The target was a toxin from Gammaproteobacteria, with this sequence: MRFNVSREALEDLRAIGRYTQKIWGAAQRRKYLNGLDERFRFLATNPLISPLRAEFSPPVRIHHHDSHLIVYLVEDTHITIIRVLHGSMDIEAHLDN

The starting antibody Fv, numbered sequentially along each chain, was: VH: DVQLQESGPSLVKPSQTLSLTCSVTGDSFSSKVWSWIRKFPGNRLEYMGYVAPKGITFYNPSLKSRISITRDTSKNQYYLDLNSVTTEDTATYYCANELLDYWGQGTLVTVSA VL: DIVLTQSPATLSVTPGNSVSLSCRASQSIYKSLHWYQQKSHESPRLLIKYASRLVSGIPSRFRGRGRGTRFRLSINSVETEDFGMYFCQQSEEYPLTFGGGTKLEIK

Here is the predicted structure of the unmutated complex.
């Protein structure tokens, strides 16, 4: 199964990449972003591994990966990565817009 | 509103398979995720697992390979099979929706010789 | 598995007084914590979802709060119909897990 990445999630990934490279260098940036990509493929294959979060509109699923939260929608033939948020962030503040 | 109702035997002998049915009304059965939960004597609740569209399932590792959850979309029913039961499987069994905001009334199953 | 530890196990109260029940998670579950009431011979009844959202039809004397690993359910001015078992439940990851319960009983 495939995954799509939303515009907002692409912006999240770019910010993660900039921060990771600044603090730990290009090699760590590449490793971390590759790890996220592998996790997105894993979620596309296992879309129901995380419980549904019906408090959001539309309802989403949230999967923990290292220090980030992967927010995704399960659609008929694919999943959509909505956001990639730092684990310390207020999820409601970043999703209910 | 969704309504769920458990049915099946109230007494099962050790080593047999415990089999329960949940009948669902008032929702889009085939497109949703449906759960089984049990409550032991002494008020301990255990999430057993779910069945989802396309035959996707989750089983609590505590039940290992003893559990099977299946469904029949033509009857709006889903089923619990628990193999090789012992007296420790005596519990009240509930069906519920994915979010656990709708529960059946529960059915007590006693495992006894 | 995420372990939920409820305290106290039993809470005796005179109707009209207020009480607070505790639920602690073994790891952060953010706000994915729900509270149920179960009276004898009934199925669990959802009271509070997502830590603090009161379910429609539940009296406003029930209030939930908390995030992360520490959560509380408060009942302001307990009524006789409130006696029974209270469970917390997490929905952050599978398997879903429940606390061991708090029995609210008349003093």
């Amino acid at each position: 199964m495939r995954f799509n990445v939303s515009r907002e999630a692409l912006e999240d990934l770019r910010a993660i990449g900039r921060y990771t490279q600044k603090i730990w260098g290009a090699a760590q940036r590449r490793k971390y972003l590759n790890g996220l990509d592998e996790r997105f493929r894993f979620l596309a294959t296992n879309p129901l591994i995380s419980p549904l979060r019906a408090e959001f509109s539309p309802p989403v699923r949230i999967h923990h990966h290292d220090s980030h939260l992967i927010v995704y929608l399960v659609e008929d033939t694919h999943i959509t990565i909505i956001r990639v948020l730092h684990g310390s962030m207020d999820i409601e503040a970043h999703l209910d817009n | 509103d969704v309504q769920l109702q458990e049915s099946g035997p109230s007494l099962v002998k050790p080593s047999q398979t415990l089999s329960l049915t949940c009948s669902v009304t008032g929702d889009s059965f085939s497109s949703k995720v449906w759960s089984w939960i049990r409550k032991f004597p002494g008020n301990r609740l255990e999430y057993m697992g779910y069945v989802a569209p396309k035959g996707i399932t989750f089983y609590n590792p505590s039940l290992k390979s003893r559990i099977s959850i299946t469904r029949d979309t033509s009857k709006n029913q889903y089923y619990l099979d628990l193999n090789s039961v012992t007296t420790e499987d005596t519990a009240t069994y509930y069906c519920a929706n994915e979010l656990l905001d709708y529960w059946g009334q529960g059915t007590l199953v006693t495992v006894s010789a | 598995d995420i372990v939920l530890t409820q305290s106290p196990a039993t809470l005796s109260v005179t109707p009209g007084n207020s009480v607070s029940l505790s639920c602690r998670a073994s790891q952060s579950i953010y706000k994915s914590l729900h509270w149920y009431q179960q009276k004898s011979h009934e199925s669990p009844r959802l009271l509070i979802k997502y830590a603090s959202r009161l379910v429609s039809g539940i009296p406003s004397r029930f209030r939930g709060r908390g995030r992360g690993t520490r959560f509380r359910l408060s009942i302001n001015s307990v009524e006789t119909e409130d006696f029974g078992m209270y469970f917390c439940q997490q929905s952050e990851e599978y398997p879903l897990t429940f606390g061991g319960g708090t029995k609210l009983e008349i003093k």

Every structure and effect on binding here came from a prediction model, so each is a plausible estimate rather than a measurement.

## Variant 1: Three tyrosines

Heavy-chain Tyr50Gly with light-chain Tyr30Asp and Tyr50Leu was predicted to be harmless but no improvement, so the starting design remained the incumbent.

Heavy-chain Tyr50 had lain against target Leu48 and hydrogen-bonded to its backbone. Glycine hardly reached it, but heavy-chain Val33 and Ala52 now met that leucine, and heavy-chain Ser31 gained a backbone hydrogen bond to target Asp76. Light-chain Leu50 stayed against target Glu55 without the tyrosine's hydrogen bonds to Ala54 and Glu55, while light-chain positions 30 and 92 let go of target His64. The gains may have offset the losses.

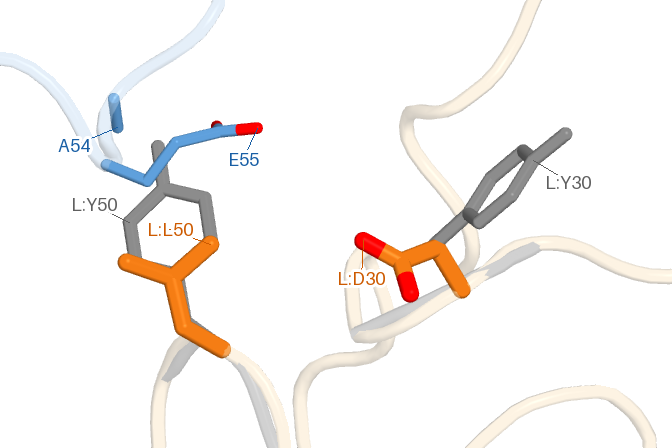
Light-chain Tyr50Leu and Tyr30Asp with target Ala54 and Glu55, the old binder overlaid on the new pose, with old side chains gray, new ones orange and target residues blue. Dashes in these pictures mark polar contacts in a single prediction; only those that persist from model to model count as bonds in the text.

## Variant 2: Heavy-chain 33

Heavy-chain Val33Lys made binding far less likely, by the model, and was dropped. Valine had only grazed target Leu48, yet with lysine the antibody could not be placed reliably. A long, charged side chain probably suited that hydrophobic neighbor poorly.

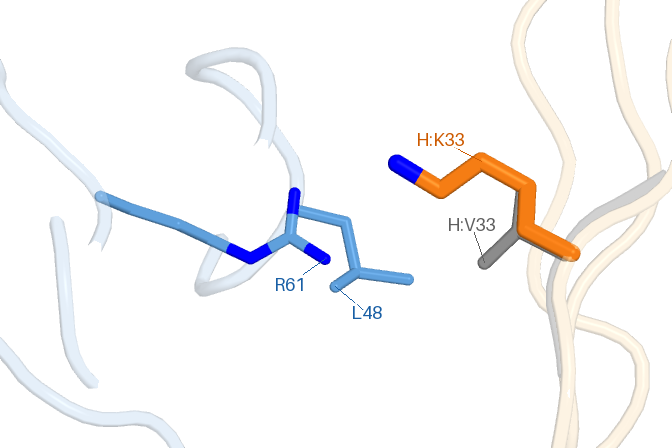
Heavy-chain Val33Lys overlaid on the incumbent's pose, with target Leu48 and Arg61.

## Variant 3: An acid at light-chain 32

Light-chain Ser32Glu was predicted to be very harmful and was discarded. Serine had hydrogen-bonded to target Arg53, whereas glutamate yielded no dependable complex. An acid might seem a natural partner for arginine, but nearby target Glu55 may have repelled it.

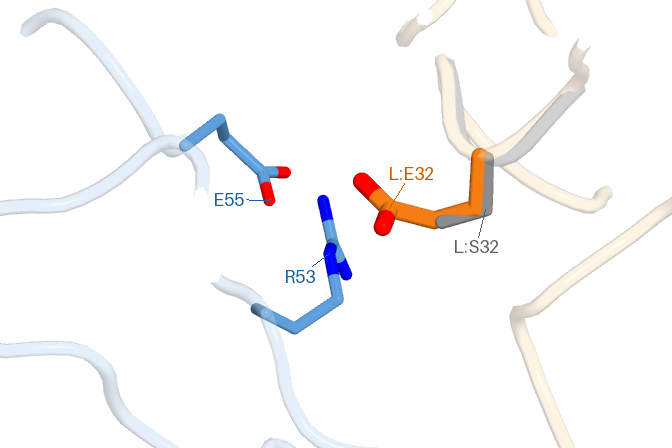
Light-chain Ser32Glu overlaid on the incumbent's pose, with target Arg53 and Glu55.

## Variant 4: Light-chain 29

With light-chain Ile29Val, the model judged binding less likely, so isoleucine stayed. It had made no consistent target contact, and the variant's placement was uncertain, so contacts did not explain the loss. Perhaps the extra carbon supported the loop's shape.

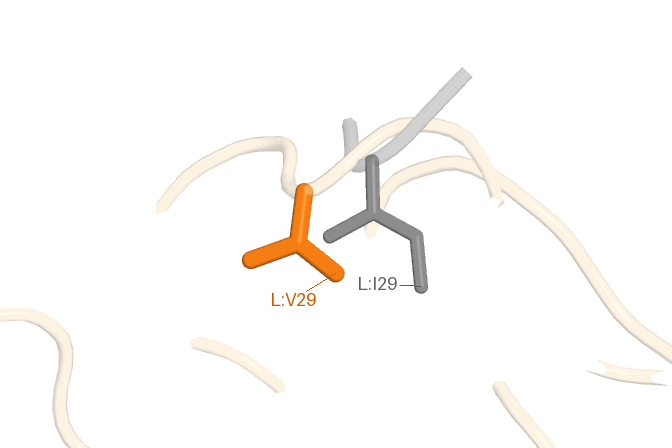
Light-chain Ile29Val, with no target residue close enough to draw.

## Variant 5: Threonine at light-chain 32

Light-chain Ser32Thr was predicted to be helpful, and this variant became the incumbent. Serine's hydrogen bond to target Arg53 gave way to packing against the same residue, while light-chain Leu96 lost contact with target Pro51. Arginine has a long hydrocarbon stem beneath its charged tip, and threonine's added methyl group may have suited that surface.

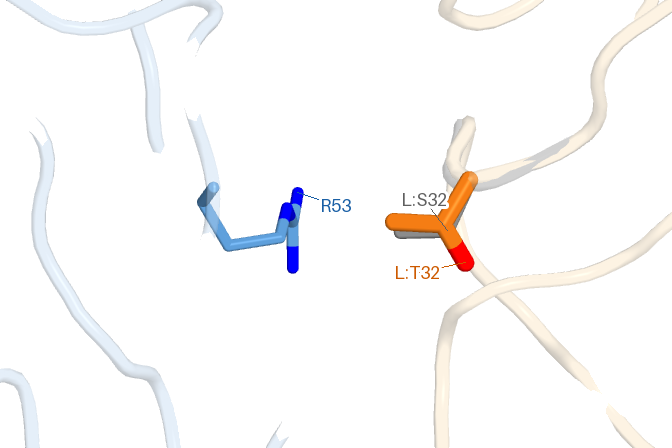
Light-chain Ser32Thr beside target Arg53.

## Variant 6: Heavy-chain 50

Heavy-chain Tyr50Ile was harmful in the prediction and was not kept. Isoleucine rested against target Leu48 but could not supply tyrosine's hydrogen bond to its backbone. Contacts gained elsewhere, with target Asp76, Leu48 and Pro51, did not compensate. The missing bond may have mattered in this setting, or isoleucine's branch near the backbone may have fitted awkwardly; glycine, after all, had been tolerated alongside other substitutions.

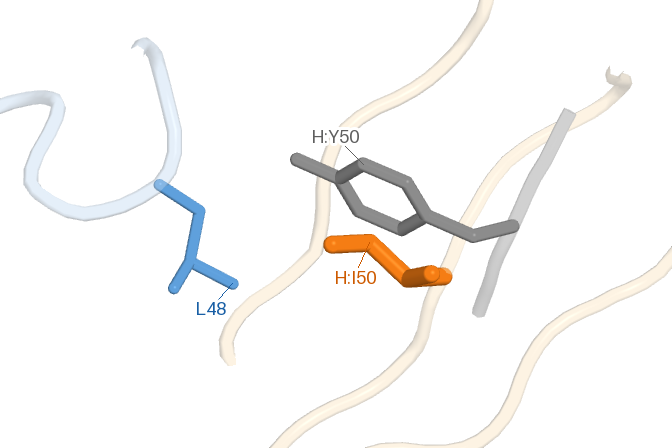
Heavy-chain Tyr50Ile beside target Leu48.

## Variant 7: Heavy-chain 99

Heavy-chain Leu99Phe left the antibody much less likely to bind, by the model, and the incumbent stood. Leucine had nestled against target Leu52 and Ala54; phenylalanine gave no trustworthy arrangement. Both are hydrophobic, which suggested that size and shape mattered here.

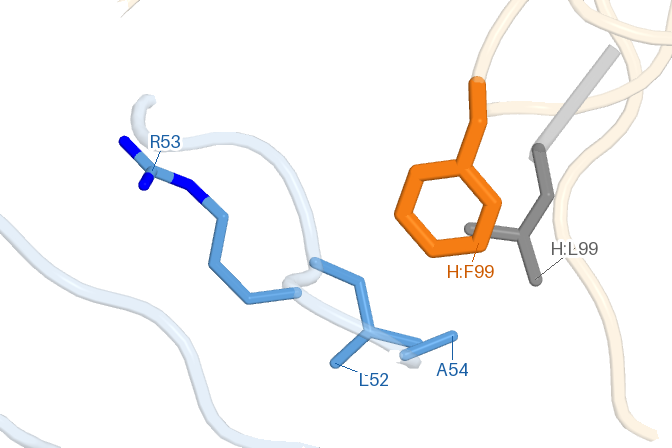
Heavy-chain Leu99Phe with target Leu52, Arg53 and Ala54.

## Variant 8: Two light-chain loops

Together, light-chain Tyr30Asn, Glu92His and Tyr94Met were predicted to be strongly harmful and were rejected. In the incumbent, light-chain Tyr30 touched target Ile91, and light-chain Tyr94 covered target Ser50 and Pro51. Light-chain Glu92 formed a salt bridge with target Arg53 and a hydrogen bond with target His64. The variant had no convincing placement. Removing two aromatic rings and a charge pair plausibly cost too much, but no single substitution could be blamed.

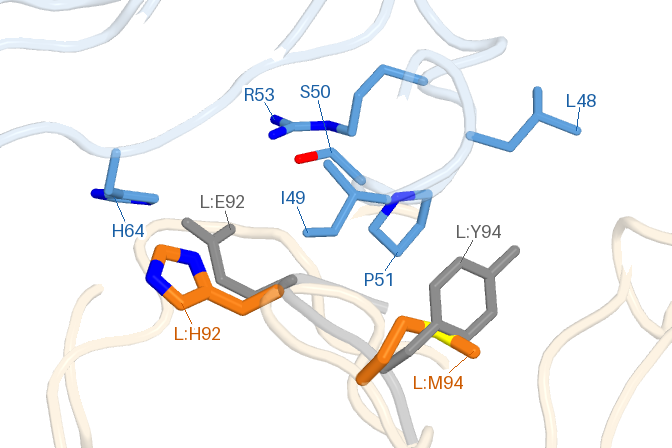
Light-chain Tyr94Met and Glu92His overlaid on the incumbent's pose, with target Leu48 through Pro51, Arg53 and His64.

## Variant 9: Small hydroxyl side chains

Heavy-chain Ser31Thr and Leu99Thr, combined with light-chain Thr32Ser, made modelled binding far less likely, and none was retained. Heavy-chain Ser31 had had no steady partner, but heavy-chain Leu99 had contacted target Leu52 and Ala54, and light-chain Thr32 had contacted target Arg53. The new complex was too uncertain to read. Losing nonpolar surface at those two sites was a reasonable explanation, though the effects could not be separated.

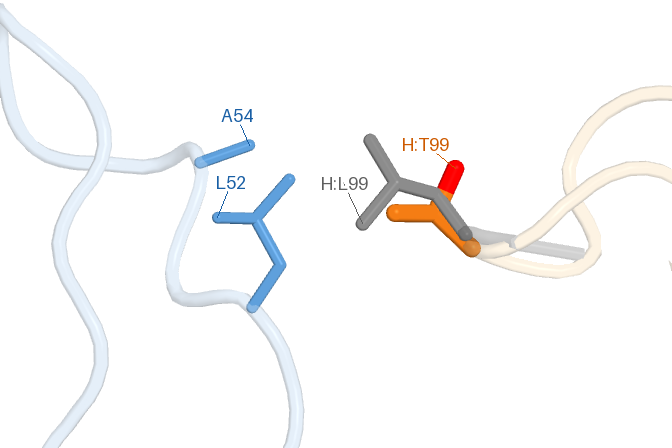
Heavy-chain Leu99Thr overlaid on the incumbent's pose, with target Leu52 and Ala54.

## Variant 10: An amide at heavy-chain 98

The model predicted heavy-chain Glu98Gln to be very harmful, so glutamate remained. It had leaned on target Leu52 and formed a salt bridge with target Arg61. Glutamine has nearly the same shape without the charge, and it left the complex unresolved, pointing to the salt bridge as important.

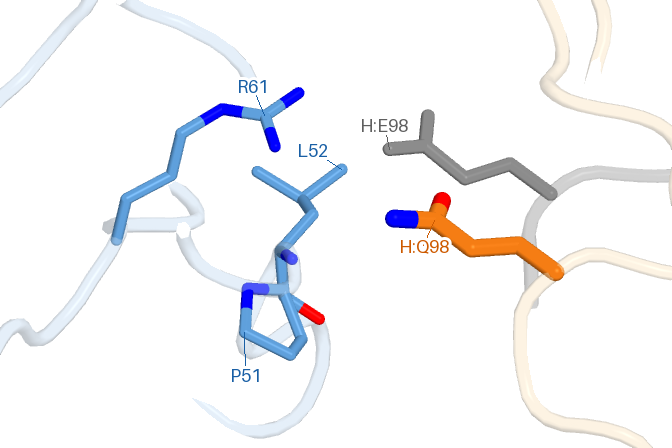
Heavy-chain Glu98Gln with target Pro51, Leu52 and Arg61.

## Variant 11: An aromatic at heavy-chain 98

Heavy-chain Glu98Trp was also much less likely to bind, by the model, and was set aside. No reliable binding geometry emerged. Tryptophan offered ample surface for target Leu52, but bulk apparently could not replace a negative charge facing target Arg61.

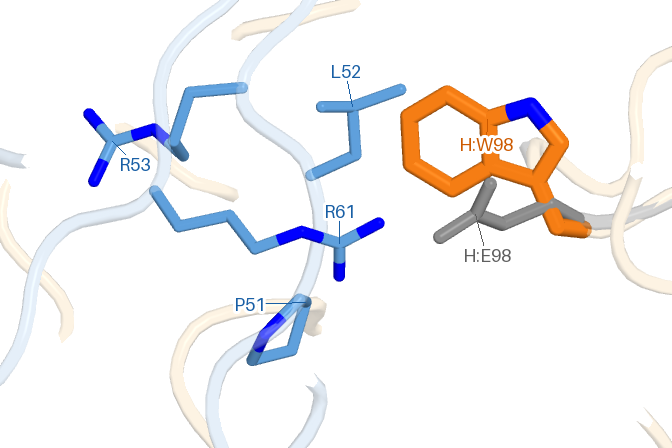
Heavy-chain Glu98Trp overlaid on the incumbent's pose, with target Pro51, Leu52, Arg53 and Arg61.

## Variant 12: The second loop of each chain

Heavy-chain Ile56Leu with light-chain Tyr50Glu and Arg53Lys was predicted to be roughly neutral, leaving the incumbent in place. Heavy-chain Leu56 preserved the contact with target Leu48. Light-chain Glu50 lost tyrosine's hydrogen bond to the target Ala54 backbone and sat against target Glu55 despite their like charges. Light-chain Lys53 only brushed target Glu55 and Glu92, where arginine had pressed against the former. This region may simply have been tolerant, or a hydrogen bond gained between heavy-chain Lys54 and the target Asp76 backbone may have compensated.

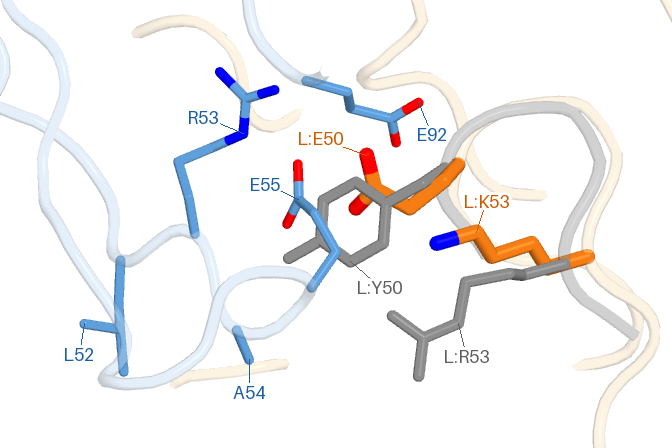
Light-chain Tyr50Glu and Arg53Lys with target Leu52 through Glu55 and target Glu92.

## Variant 13: Heavy-chain 52

Heavy-chain Ala52Gly made binding more likely, by the model, and joined light-chain Thr32 in the incumbent. Both alanine and glycine only skimmed target Leu48, so the contacts offered no explanation. Glycine's backbone freedom might have let the loop settle more comfortably.

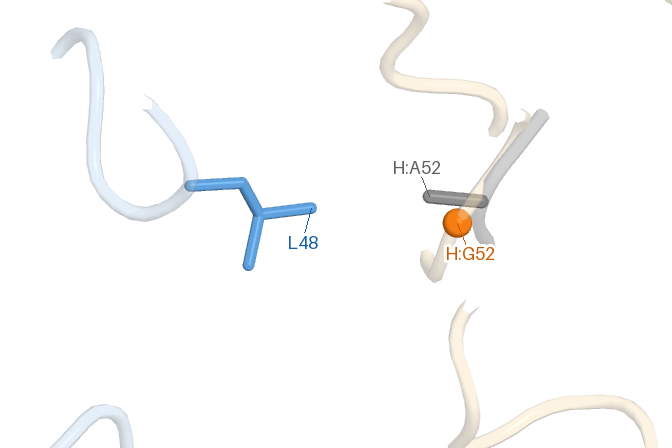
Heavy-chain Ala52Gly near target Leu48.

## Variant 14: Two leucines and a proline

Heavy-chain Tyr50Leu and Ile56Pro with light-chain Thr32Leu were predicted to be helpful, and all three were carried forward.

Heavy-chain Leu50 gave up tyrosine's hydrogen bond but remained against target Leu48. Heavy-chain Pro56 touched that leucine, as isoleucine had, and also reached target Pro47. Light-chain Leu32 maintained the packing against target Arg53. Elsewhere, heavy-chain Phe58 met target Ile49 and light-chain Tyr94 met target Leu48, while light-chain Tyr30 left target Ile91 and light-chain Tyr50 lost its bond to target Ala54. Broader nonpolar coverage may have outweighed those losses, though the credit belonged to the combination.

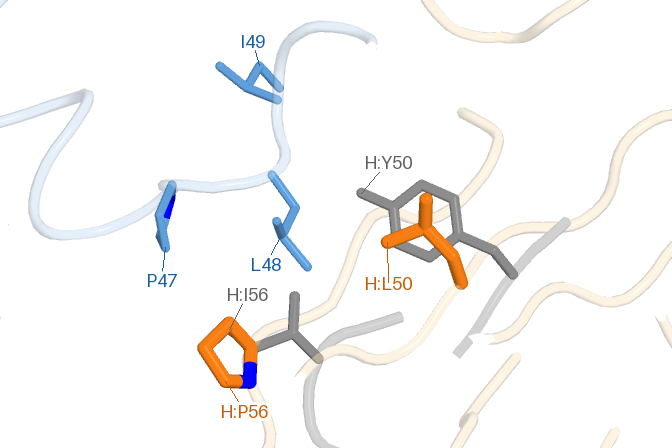
Heavy-chain Ile56Pro and Tyr50Leu with target Pro47, Leu48 and Ile49.

## Variant 15: Serine at light-chain 32

Light-chain Leu32Ser was predicted to be severely harmful, and leucine stayed. Leucine had lain against target Arg53, while serine scarcely reached it or target Glu55. Across the interface, heavy-chain Pro56 and Phe58 lost their hold on target Pro47 through Ile49. New hydrogen bonds to the target backbone at Ala54 and Glu55, and a contact between heavy-chain Thr57 and target Leu48, did not make up the difference. This lone substitution suggested that light-chain Leu32 helped seat the whole antibody.

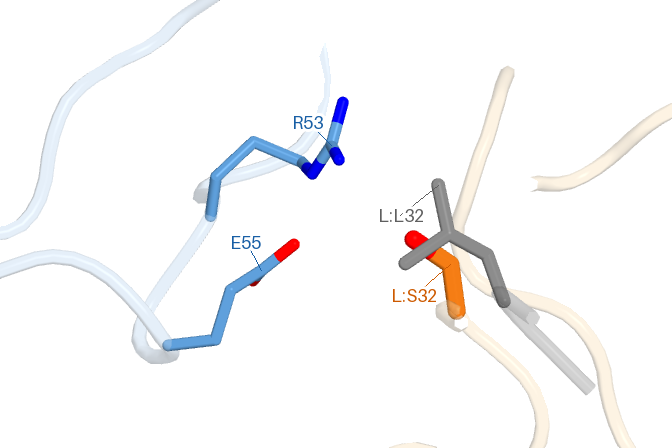
Light-chain Leu32Ser with target Arg53 and Glu55.

## The resulting design

The best design was variant 14, far more likely to bind than the start, by the model. It carried heavy-chain Tyr50Leu, Ala52Gly and Ile56Pro, and light-chain Ser32Leu.

Its sequence was: VH: DVQLQESGPSLVKPSQTLSLTCSVTGDSFSSKVWSWIRKFPGNRLEYMGLVGPKGPTFYNPSLKSRISITRDTSKNQYYLDLNSVTTEDTATYYCANELLDYWGQGTLVTVSA VL: DIVLTQSPATLSVTPGNSVSLSCRASQSIYKLLHWYQQKSHESPRLLIKYASRLVSGIPSRFRGRGRGTRFRLSINSVETEDFGMYFCQQSEEYPLTFGGGTKLEIK

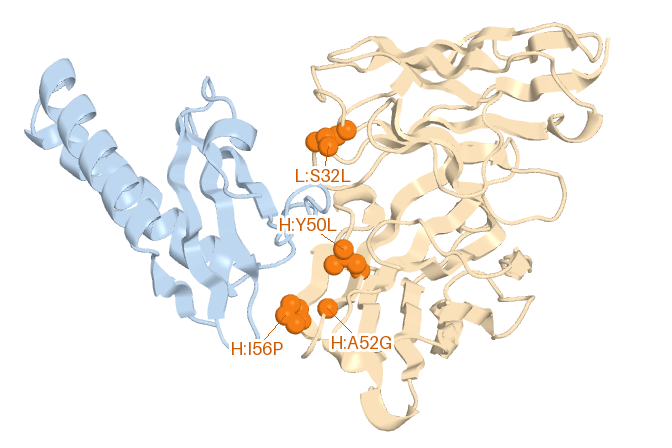
The whole final complex, with the target pale blue, the binder pale orange and side chains that differ from the start as orange spheres.

The predictions favored nonpolar coverage of target Pro47 through Pro51, supplied by heavy-chain Val33, Leu50, Pro56 and Phe58 and light-chain Tyr94, with glycine at heavy-chain 52. They also favored a negative charge at heavy-chain 98 facing target Arg61, leucine at heavy-chain 99 against target Leu52 and Ala54, and a side chain such as leucine at light-chain 32 to pack against target Arg53. Light-chain Glu92 kept its hydrogen bond to target His64, though it was never tested alone, and light-chain 50, beside target Glu55, appeared more forgiving.

The model argued against lysine at heavy-chain 33, isoleucine alone at heavy-chain 50, removing the charge at heavy-chain 98 and an aromatic ring at heavy-chain 99. On the light chain, it disfavored shortening Ile29 and placing serine or glutamate at position 32. Overall, it preferred well-fitted nonpolar side chains around a preserved salt bridge, even at the cost of some hydrogen bonds.